# Designing a minibinder against a Ferrimonas nicotinamidase-related amidase

Target amidase: MLKREQCALVVIDVQGKLASLMVDAEGLIQRLAVLIRGARLLDLPVVWVEQNPKGLGPTHPTLQAELEGLPCYHKMAFGCGAEPELLAAINQLGRNQLLLCGIETHVCVYQSARQLLEQGFQVEVVIDAVASRTEANRQLGLDKMQQLGASLTGIEMALFELTERCDDPVFKSVLALVK

Starting binder, 94 residues: GRLRLSDRDREVFETAQQAENVVQRQGRVIARLEREGQPISPELLQALRDLEQSRDGEEFRRNMRRFLRLAARNFSRDRMPFQFQFHLKRFGDV

Predicted structure:
């Protein structure tokens, strides 16, 4: 079960031009904004990642606003676990449970999940916060990650699991995000 | 496990929970490698069990160093998981 003191969110490569090519790109950005805001409400560390920003440009402006104040990590590797400085930052969090979101499901998210599972992390893929340029590739990535030992979750499912109780002071704020 | 950390231990981990989380990840890496058919020495498995049962920072440091040294002997350099390499650099001289 996901726990606030054991969980971190990894936001993978949601950079403007590439993000605009994803299935339901506008919806994806809004769902990612909800997830990031929910994670921050619950005091989860959020690892902000960009792939080759010289080539792909910056993170989508809506998400930059939600990630304000956090360090942004850059990678040239597709998977987060293959960039030594980024993997070291993830290890330094001292968290065992990683929620993965971002793009593309079958490339950077998939390779990150595989690599992080190999490093002993519990990996949870947020299925309504990942996308590919085709739904077929999104589903292929999800199937592969699950076969490798990742769990599948959703934004509302993960946020309420981390909240645990309706008498928690944070519950109403989380509910307002996902209603 | 409620590992208690001294000020000296804070050079490596900011909290006891972080230290316990590292040990859990190391255990999962070992279990995965066993499932994949990698040979794991009985000494390394015992070192993991001892590490999991550490009660204070001195015992934890001693057990972590022993575990990481045995891991370095058990795996070739190309096959040693990054998780173990990362902590090996932080805990010393193997």
């Amino acid at each position: 079960m996901l726990k606030r003191e054991q969980c971190a969110l990894v936001v993978i490569d949601v950079q403007g031009k590439l993000a605009s090519l994803m299935v339901d790109a506008e919806g994806l950005i809004q769902r990612l904004a909800v997830l990031i805001r929910g994670a921050r409400l619950l005091d989860l560390p959020v690892v902000w990642v960009e792939q080759n920003p010289k080539g792909l440009g910056p993170t989508h402006p809506t998400l930059q606003a939600e990630l304000e104040g956090l360090p942004c990590y850059h990678k040239m590797a597709f998977g987060c676990g293959a960039e030594p400085e980024l993997l070291a930052a993830i290890n330094q969090l001292g968290r065992n449970q990683l929620l993965l979101c971002g793009i593309e499901t079958h490339v950077c998210v998939y390779q990150s999940a595989r690599q992080l599972l190999e490093q002993g992390f519990q990996v949870e893929v947020v299925i309504d916060a990942v996308a590919s340029r085709t739904e077929a590739n999104r589903q292929l990535g999800l199937d592969k990650m699950q076969q490798l030992g990742a769990s599948l979750t959703g934004i509302e499912m993960a946020l309420f699991e981390l909240t645990e109780r309706c008498d928690d002071p944070v519950f109403k704020s989380v509910l307002a995000l996902v209603k | 496990g409620r590992l208690r950390l001294s000020d000296r231990d804070r050079e490596v981990f900011e909290t006891a929970q972080q230290a316990e989380n590292v040990v859990q990840r190391q255990g999962r890496v070992i279990a995965r490698l066993e499932r994949e058919g990698q040979p794991i020495s009985p000494e390394l498995l015992q070192a993991l069990r001892d590490l999991e049962q550490s009660r204070d920072g001195e015992e934890f440091r001693r057990n972590m160093r022993r575990f990481l040294r045995l891991a370095a002997r058990n795996f070739s350099r190309d096959r040693m998981p990054f998780q173990f390499q990362f902590h090996l650099k932080r805990f010393g001289d193997v």

The site on the target comprises a helical face bearing Leu87, Ala88, Asn91 and Gln92, a loop from Gly94 to Asn96, and a stretch from Glu118 to Gln122 where a helix gives way to a strand. Binder helix 2 lies against the loop and that stretch, while helix 5 covers the helical face and reaches target Gln119. All structures are predicted, and each outcome is inferred from a model's scoring of the interface, not measured.

1. The first candidate is Q18E+F82Y. In the parent sequence, the best design so far, binder Gln18 rests against target Gly94 and binder Phe82 against target Leu87. The score is essentially unchanged, and the parent stays. Both contacts survive, and target Gln119 gains packing from Tyr82 and a hydrogen bond from binder Gln83. These similarly shaped side chains appear to be tolerated together.

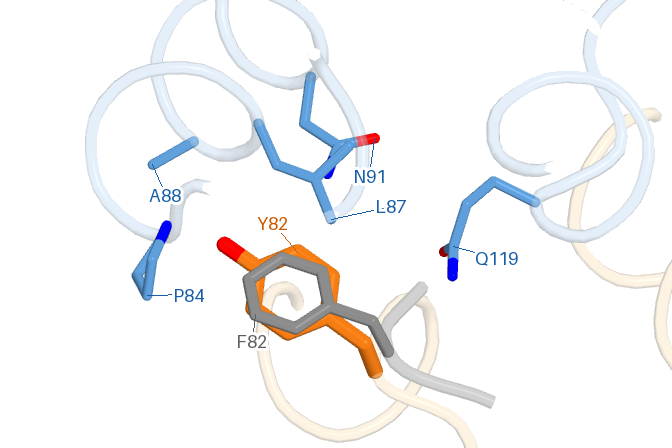
F82Y near target Leu87 and Gln119, with the old side chain gray, the new one orange and target residues blue. These views use one predicted model apiece and draw its polar contacts as dashes; the description keeps to bonds found in a majority of the models.

2. F86W enlarges the binder ring that lies against target Ala88 and Asn91. By the model, this candidate is less likely to bind, and it is dropped. No reliable bound arrangement emerges, so contacts cannot explain why tryptophan fares poorly in this parent.

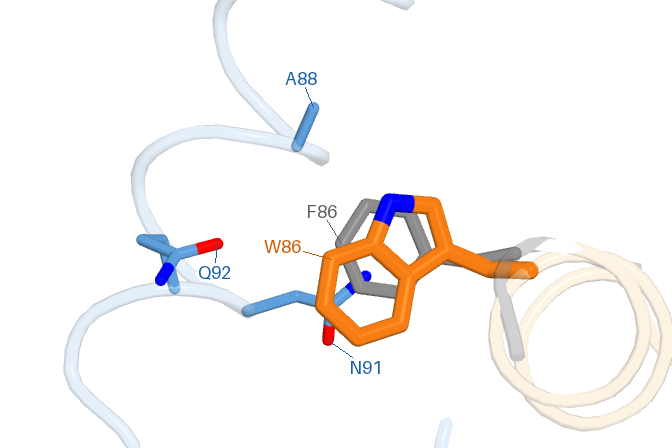
F86W beside target Ala88, Asn91 and Gln92.

3. Q18Y+Q83M+F86L alters three binder residues. Gln18 touches target Gly94, Gln83 hydrogen-bonds to target Asn91 and Gln119, and Phe86 covers target Ala88 and Asn91. The candidate is far inferior by the score and cannot be placed with confidence. It gives up both an amide at 83 and a ring at 86, but this comparison cannot apportion blame among the three replacements.

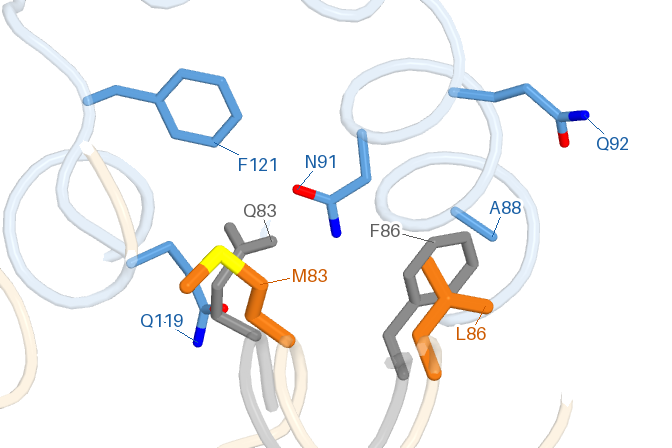
Q83M and F86L near target Ala88, Asn91 and Gln119.

4. F86H+R90Q replaces the binder's phenyl ring over target Ala88 and Asn91, along with the arginine that hydrogen-bonds to target Gln92. The score rates the pair inferior. Gln90 keeps the bond and binder Phe82 gains target Pro84, but His86 touches only Ala88. A smaller, more polar ring may cover this helix less well, although R90Q could also contribute.

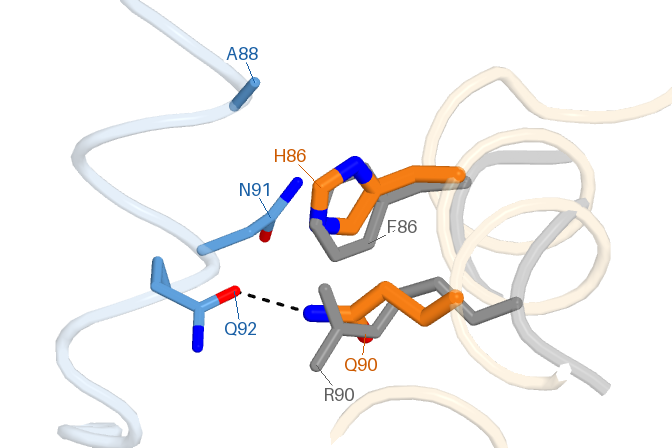
F86H and R90Q facing target Ala88, Asn91 and Gln92.

5. R25E reverses the charge of binder Arg25, which hydrogen-bonds to the target's Asn96 and Arg95 backbone and lies across Asn96, Gly120 and Phe121. Binding becomes far less likely by the model, which finds no dependable placement. Arginine's length and hydrogen-bond donors probably let it bridge loop and strand in a way glutamate cannot.

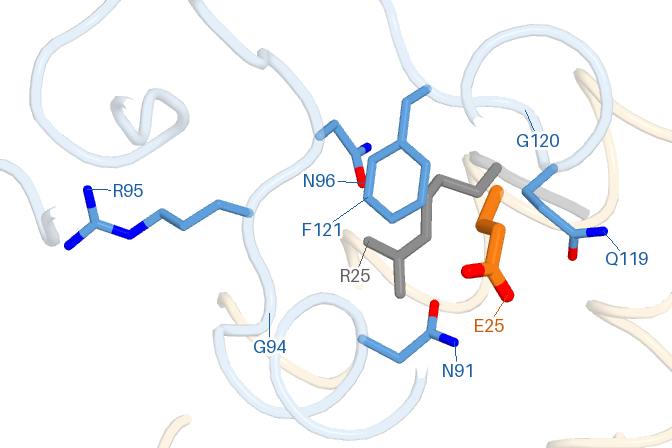
R25E, laid onto the parent's pose, among target Arg95, Asn96, Gly120 and Phe121.

6. Q83K substitutes lysine for the binder glutamine that bonds to target Asn91 and Gln119. By the score, the result is far inferior. Its position on the target is uncertain, but a positive charge may be costly to shield from water between these neutral amides.

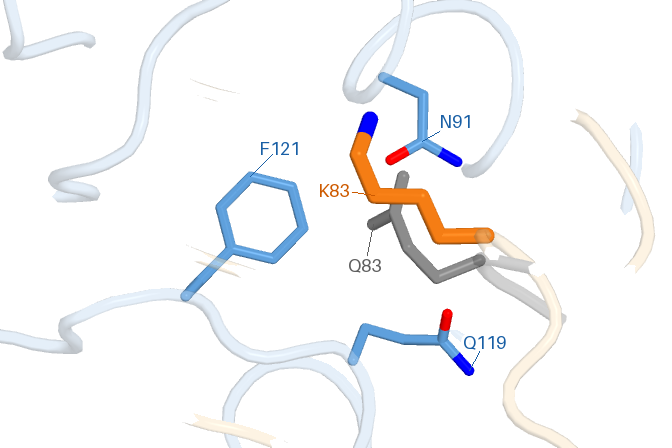
Q83K near target Asn91, Gln119 and Phe121.

7. N21Q adds a methylene to binder Asn21, which bonds to the backbone of target Gly94 and, through its own backbone, to target Asn96. The model finds this candidate far less likely to bind and settles on no trustworthy complex. Because the amide is conserved, geometry is the probable cause: a main-chain partner has little freedom to follow a longer side chain.

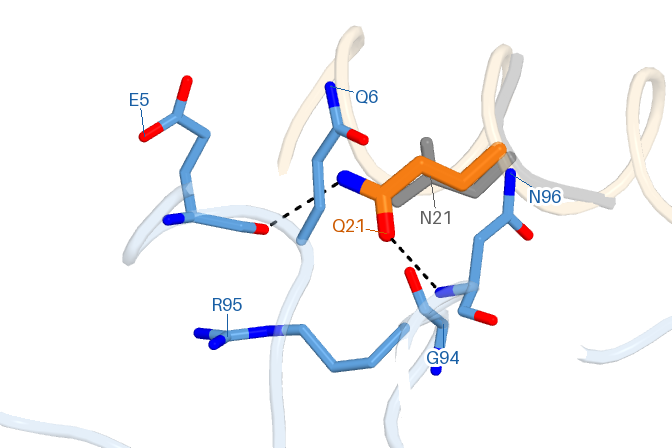
N21Q beside target Gly94, Arg95 and Asn96.

8. R28E+R32E makes two binder arginines acidic. Arg28 bonds to the backbone of target Gly120, and Arg32 lies against target Glu118. The candidate is far inferior by the score, with no reliable binding geometry. Glutamate cannot donate a hydrogen bond to a backbone carbonyl and may be repelled by Glu118, so either replacement could be responsible.

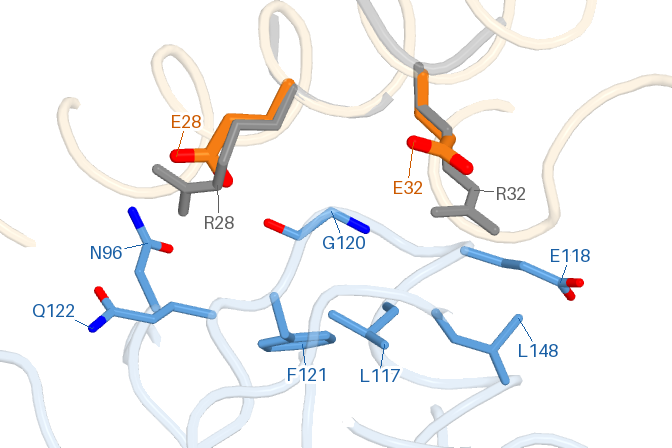
R28E and R32E, laid onto the parent's pose, near target Glu118, Gly120 and Gln122.

9. Q24R puts a long, positive side chain where binder Gln24 hydrogen-bonds to target Asn96. By the model it is less likely to bind, so the starting design remains the parent sequence. Arg24 only grazes target Gln6 and Asn96, and the missing hydrogen bond is a plausible reason.

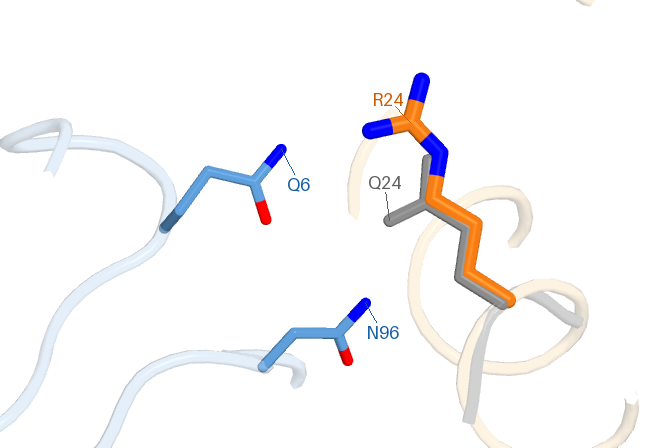
Q24R beside target Gln6 and Asn96.

10. F86L exchanges the binder ring on target Ala88 and Asn91 for a branched aliphatic group. It proves far inferior by the score, and its contacts cannot be assigned with confidence. Hydrophobicity alone seems insufficient where a broad, flat face met the helix. This replacement could by itself account for the outcome of candidate 3.

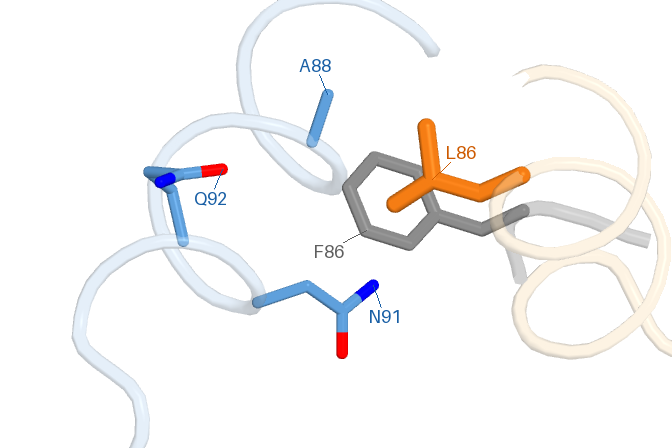
F86L facing target Ala88, Asn91 and Gln92.

11. Q24E+Q83L replaces two binder glutamines, the first bonded to target Asn96 and the second to target Asn91 and Gln119. The candidate is superior by the score and becomes the parent sequence. Glu24 keeps its bond, while Leu83 only brushes Asn91 and Gln119. Binder Gln17 now meets target Glu5, binder Asn21 loses its backbone bond to Asn96, and binder Arg25 trades its bonds to the target loop for one to the Gln119 backbone. The amide at 83 is evidently dispensable here, but neither replacement can be credited alone.

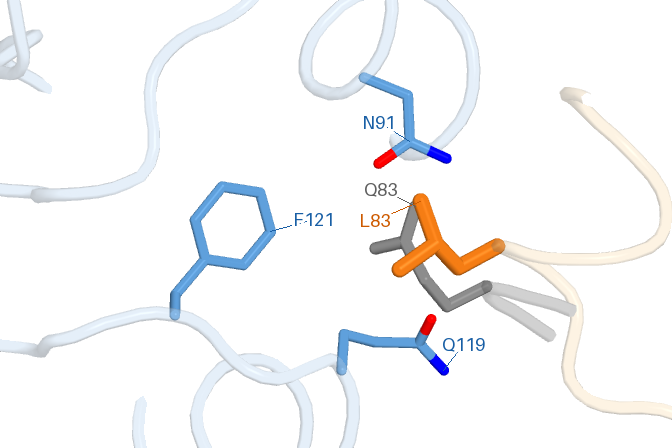
Q83L near target Asn91, Gln119 and Phe121.

12. E34R+M80L+H87L changes binder residues in helix 2, a loop and helix 5, respectively, none in steady contact with the target. The model rates binding more likely, and all three are carried forward. The new side chains also make no lasting contact, but binder Arg28 reaches target Gln122, and binder Arg90 regains the bond to target Gln92 seen at the start. The effect may be indirect, perhaps through helix stability or positioning, and the contacts do not reveal which replacement matters.

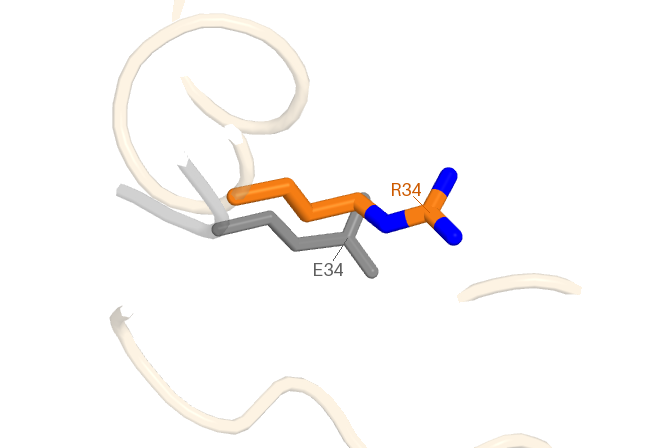
E34R, with no target residue near enough to be drawn.

13. Q18H+L83I alters binder Gln18, against target Gly94, and binder Leu83, whose backbone bonds to target Gln119. The score ranks this candidate inferior to its parent. His18 still meets Gly94, whereas Ile83 lacks the backbone bond and only skims target Asn91 and Gln119. Branching next to the main chain suits helices less well and may shift this one, although the histidine cannot be excluded as a cause.

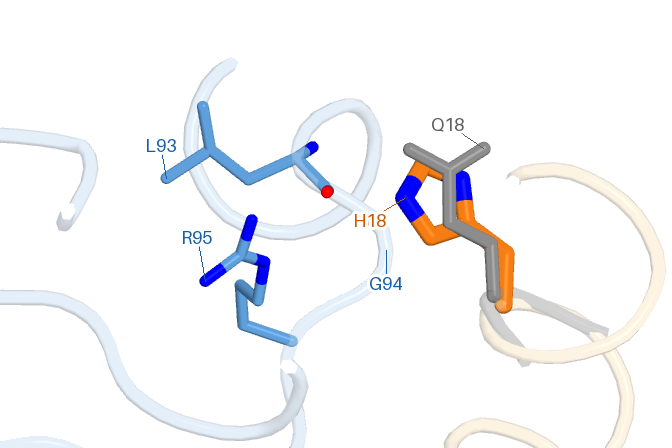
Q18H beside target Leu93, Gly94 and Arg95.

14. N21H+F82A+F86L involves both contacting helices. Binder Asn21 bonds to the backbones of target Glu5 and Gly94, Phe82 touches target Leu87, and Phe86 spans target Ala88, Asn91 and Gln92. By the model, the candidate is far less likely to bind. His21 keeps the Gly94 bond but loses Glu5, Ala82 merely grazes target Gln119, Leu86 retains only Asn91, and binder Arg90 loses its bond to Gln92. Reduced cover of the target helix is a likely contributor, consistent with candidate 10.

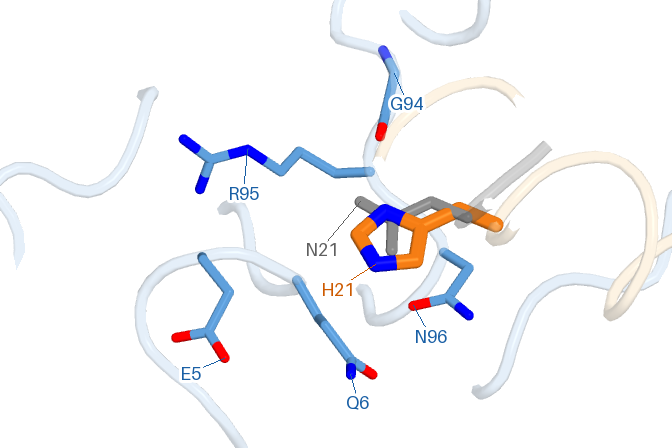
N21H among target Glu5, Gln6, Gly94 and Asn96.

15. F86W is applied to the current parent sequence, in which binder Phe86 lies over target Ala88, Asn91 and Gln92. The candidate is superior by the score and is kept. Trp86 touches the same residues, while binder Arg32 loses a bond to the backbone of target Glu118, so the contacts do not explain the gain. Since the same replacement was inferior in candidate 2, the intervening changes may have positioned the helix to accept the broader ring.

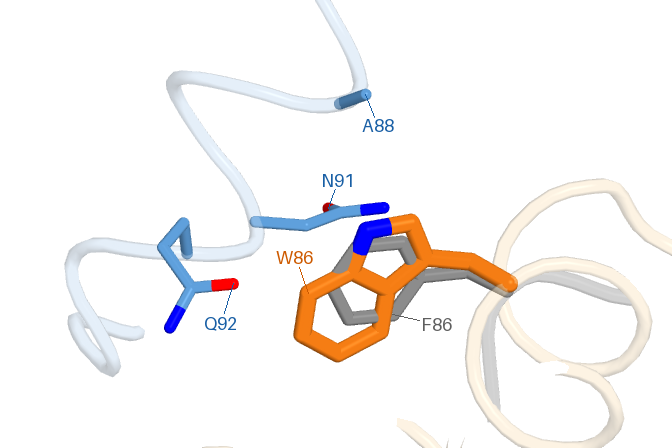
F86W against target Ala88, Asn91 and Gln92.

Candidate 15 is the best design overall and is far superior to the start by the score. It carries Q24E+E34R+M80L+Q83L+F86W+H87L.

Final binder: GRLRLSDRDREVFETAQQAENVVERQGRVIARLRREGQPISPELLQALRDLEQSRDGEEFRRNMRRFLRLAARNFSRDRLPFLFQWLLKRFGDV

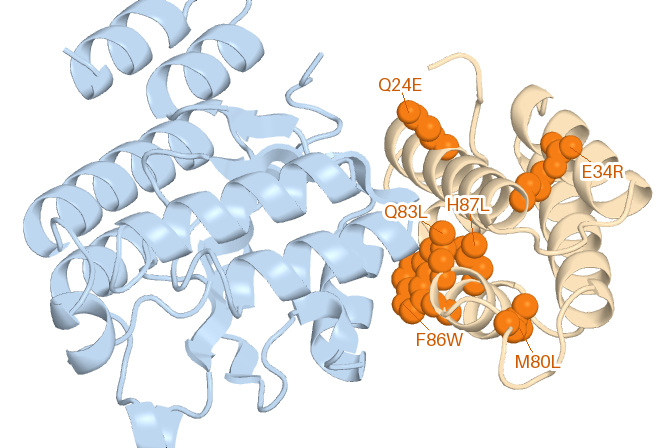
The final complex, with the target pale blue, the binder pale orange and side chains that differ from the start as orange spheres.

Against this target, the predictions favor a polar helix 2 that hydrogen-bonds to exposed backbone. Binder position 21 suits a short amide, reaching target Glu5 and Gly94, and position 24 suits an acceptor such as glutamate for target Asn96. Arginine is favored at 25, beside target Asn91, Asn96 and Gln119 to Phe121, and at 28 and 32, tested only as a pair, beside target Gly120 and Glu118.

On helix 5, the predictions favor aromatic rings at 82 and especially 86, covering the target helix from Pro84 to Gln92, with Arg90 bonding to Gln92. Tryptophan is preferred at 86 only in the background that includes binder Glu24, Leu83 and the three replacements outside the interface. The binder choices to avoid, by the model, are glutamine at 21, arginine at 24, glutamate at 25 or at 28 and 32 together, lysine at 83 and leucine at 86.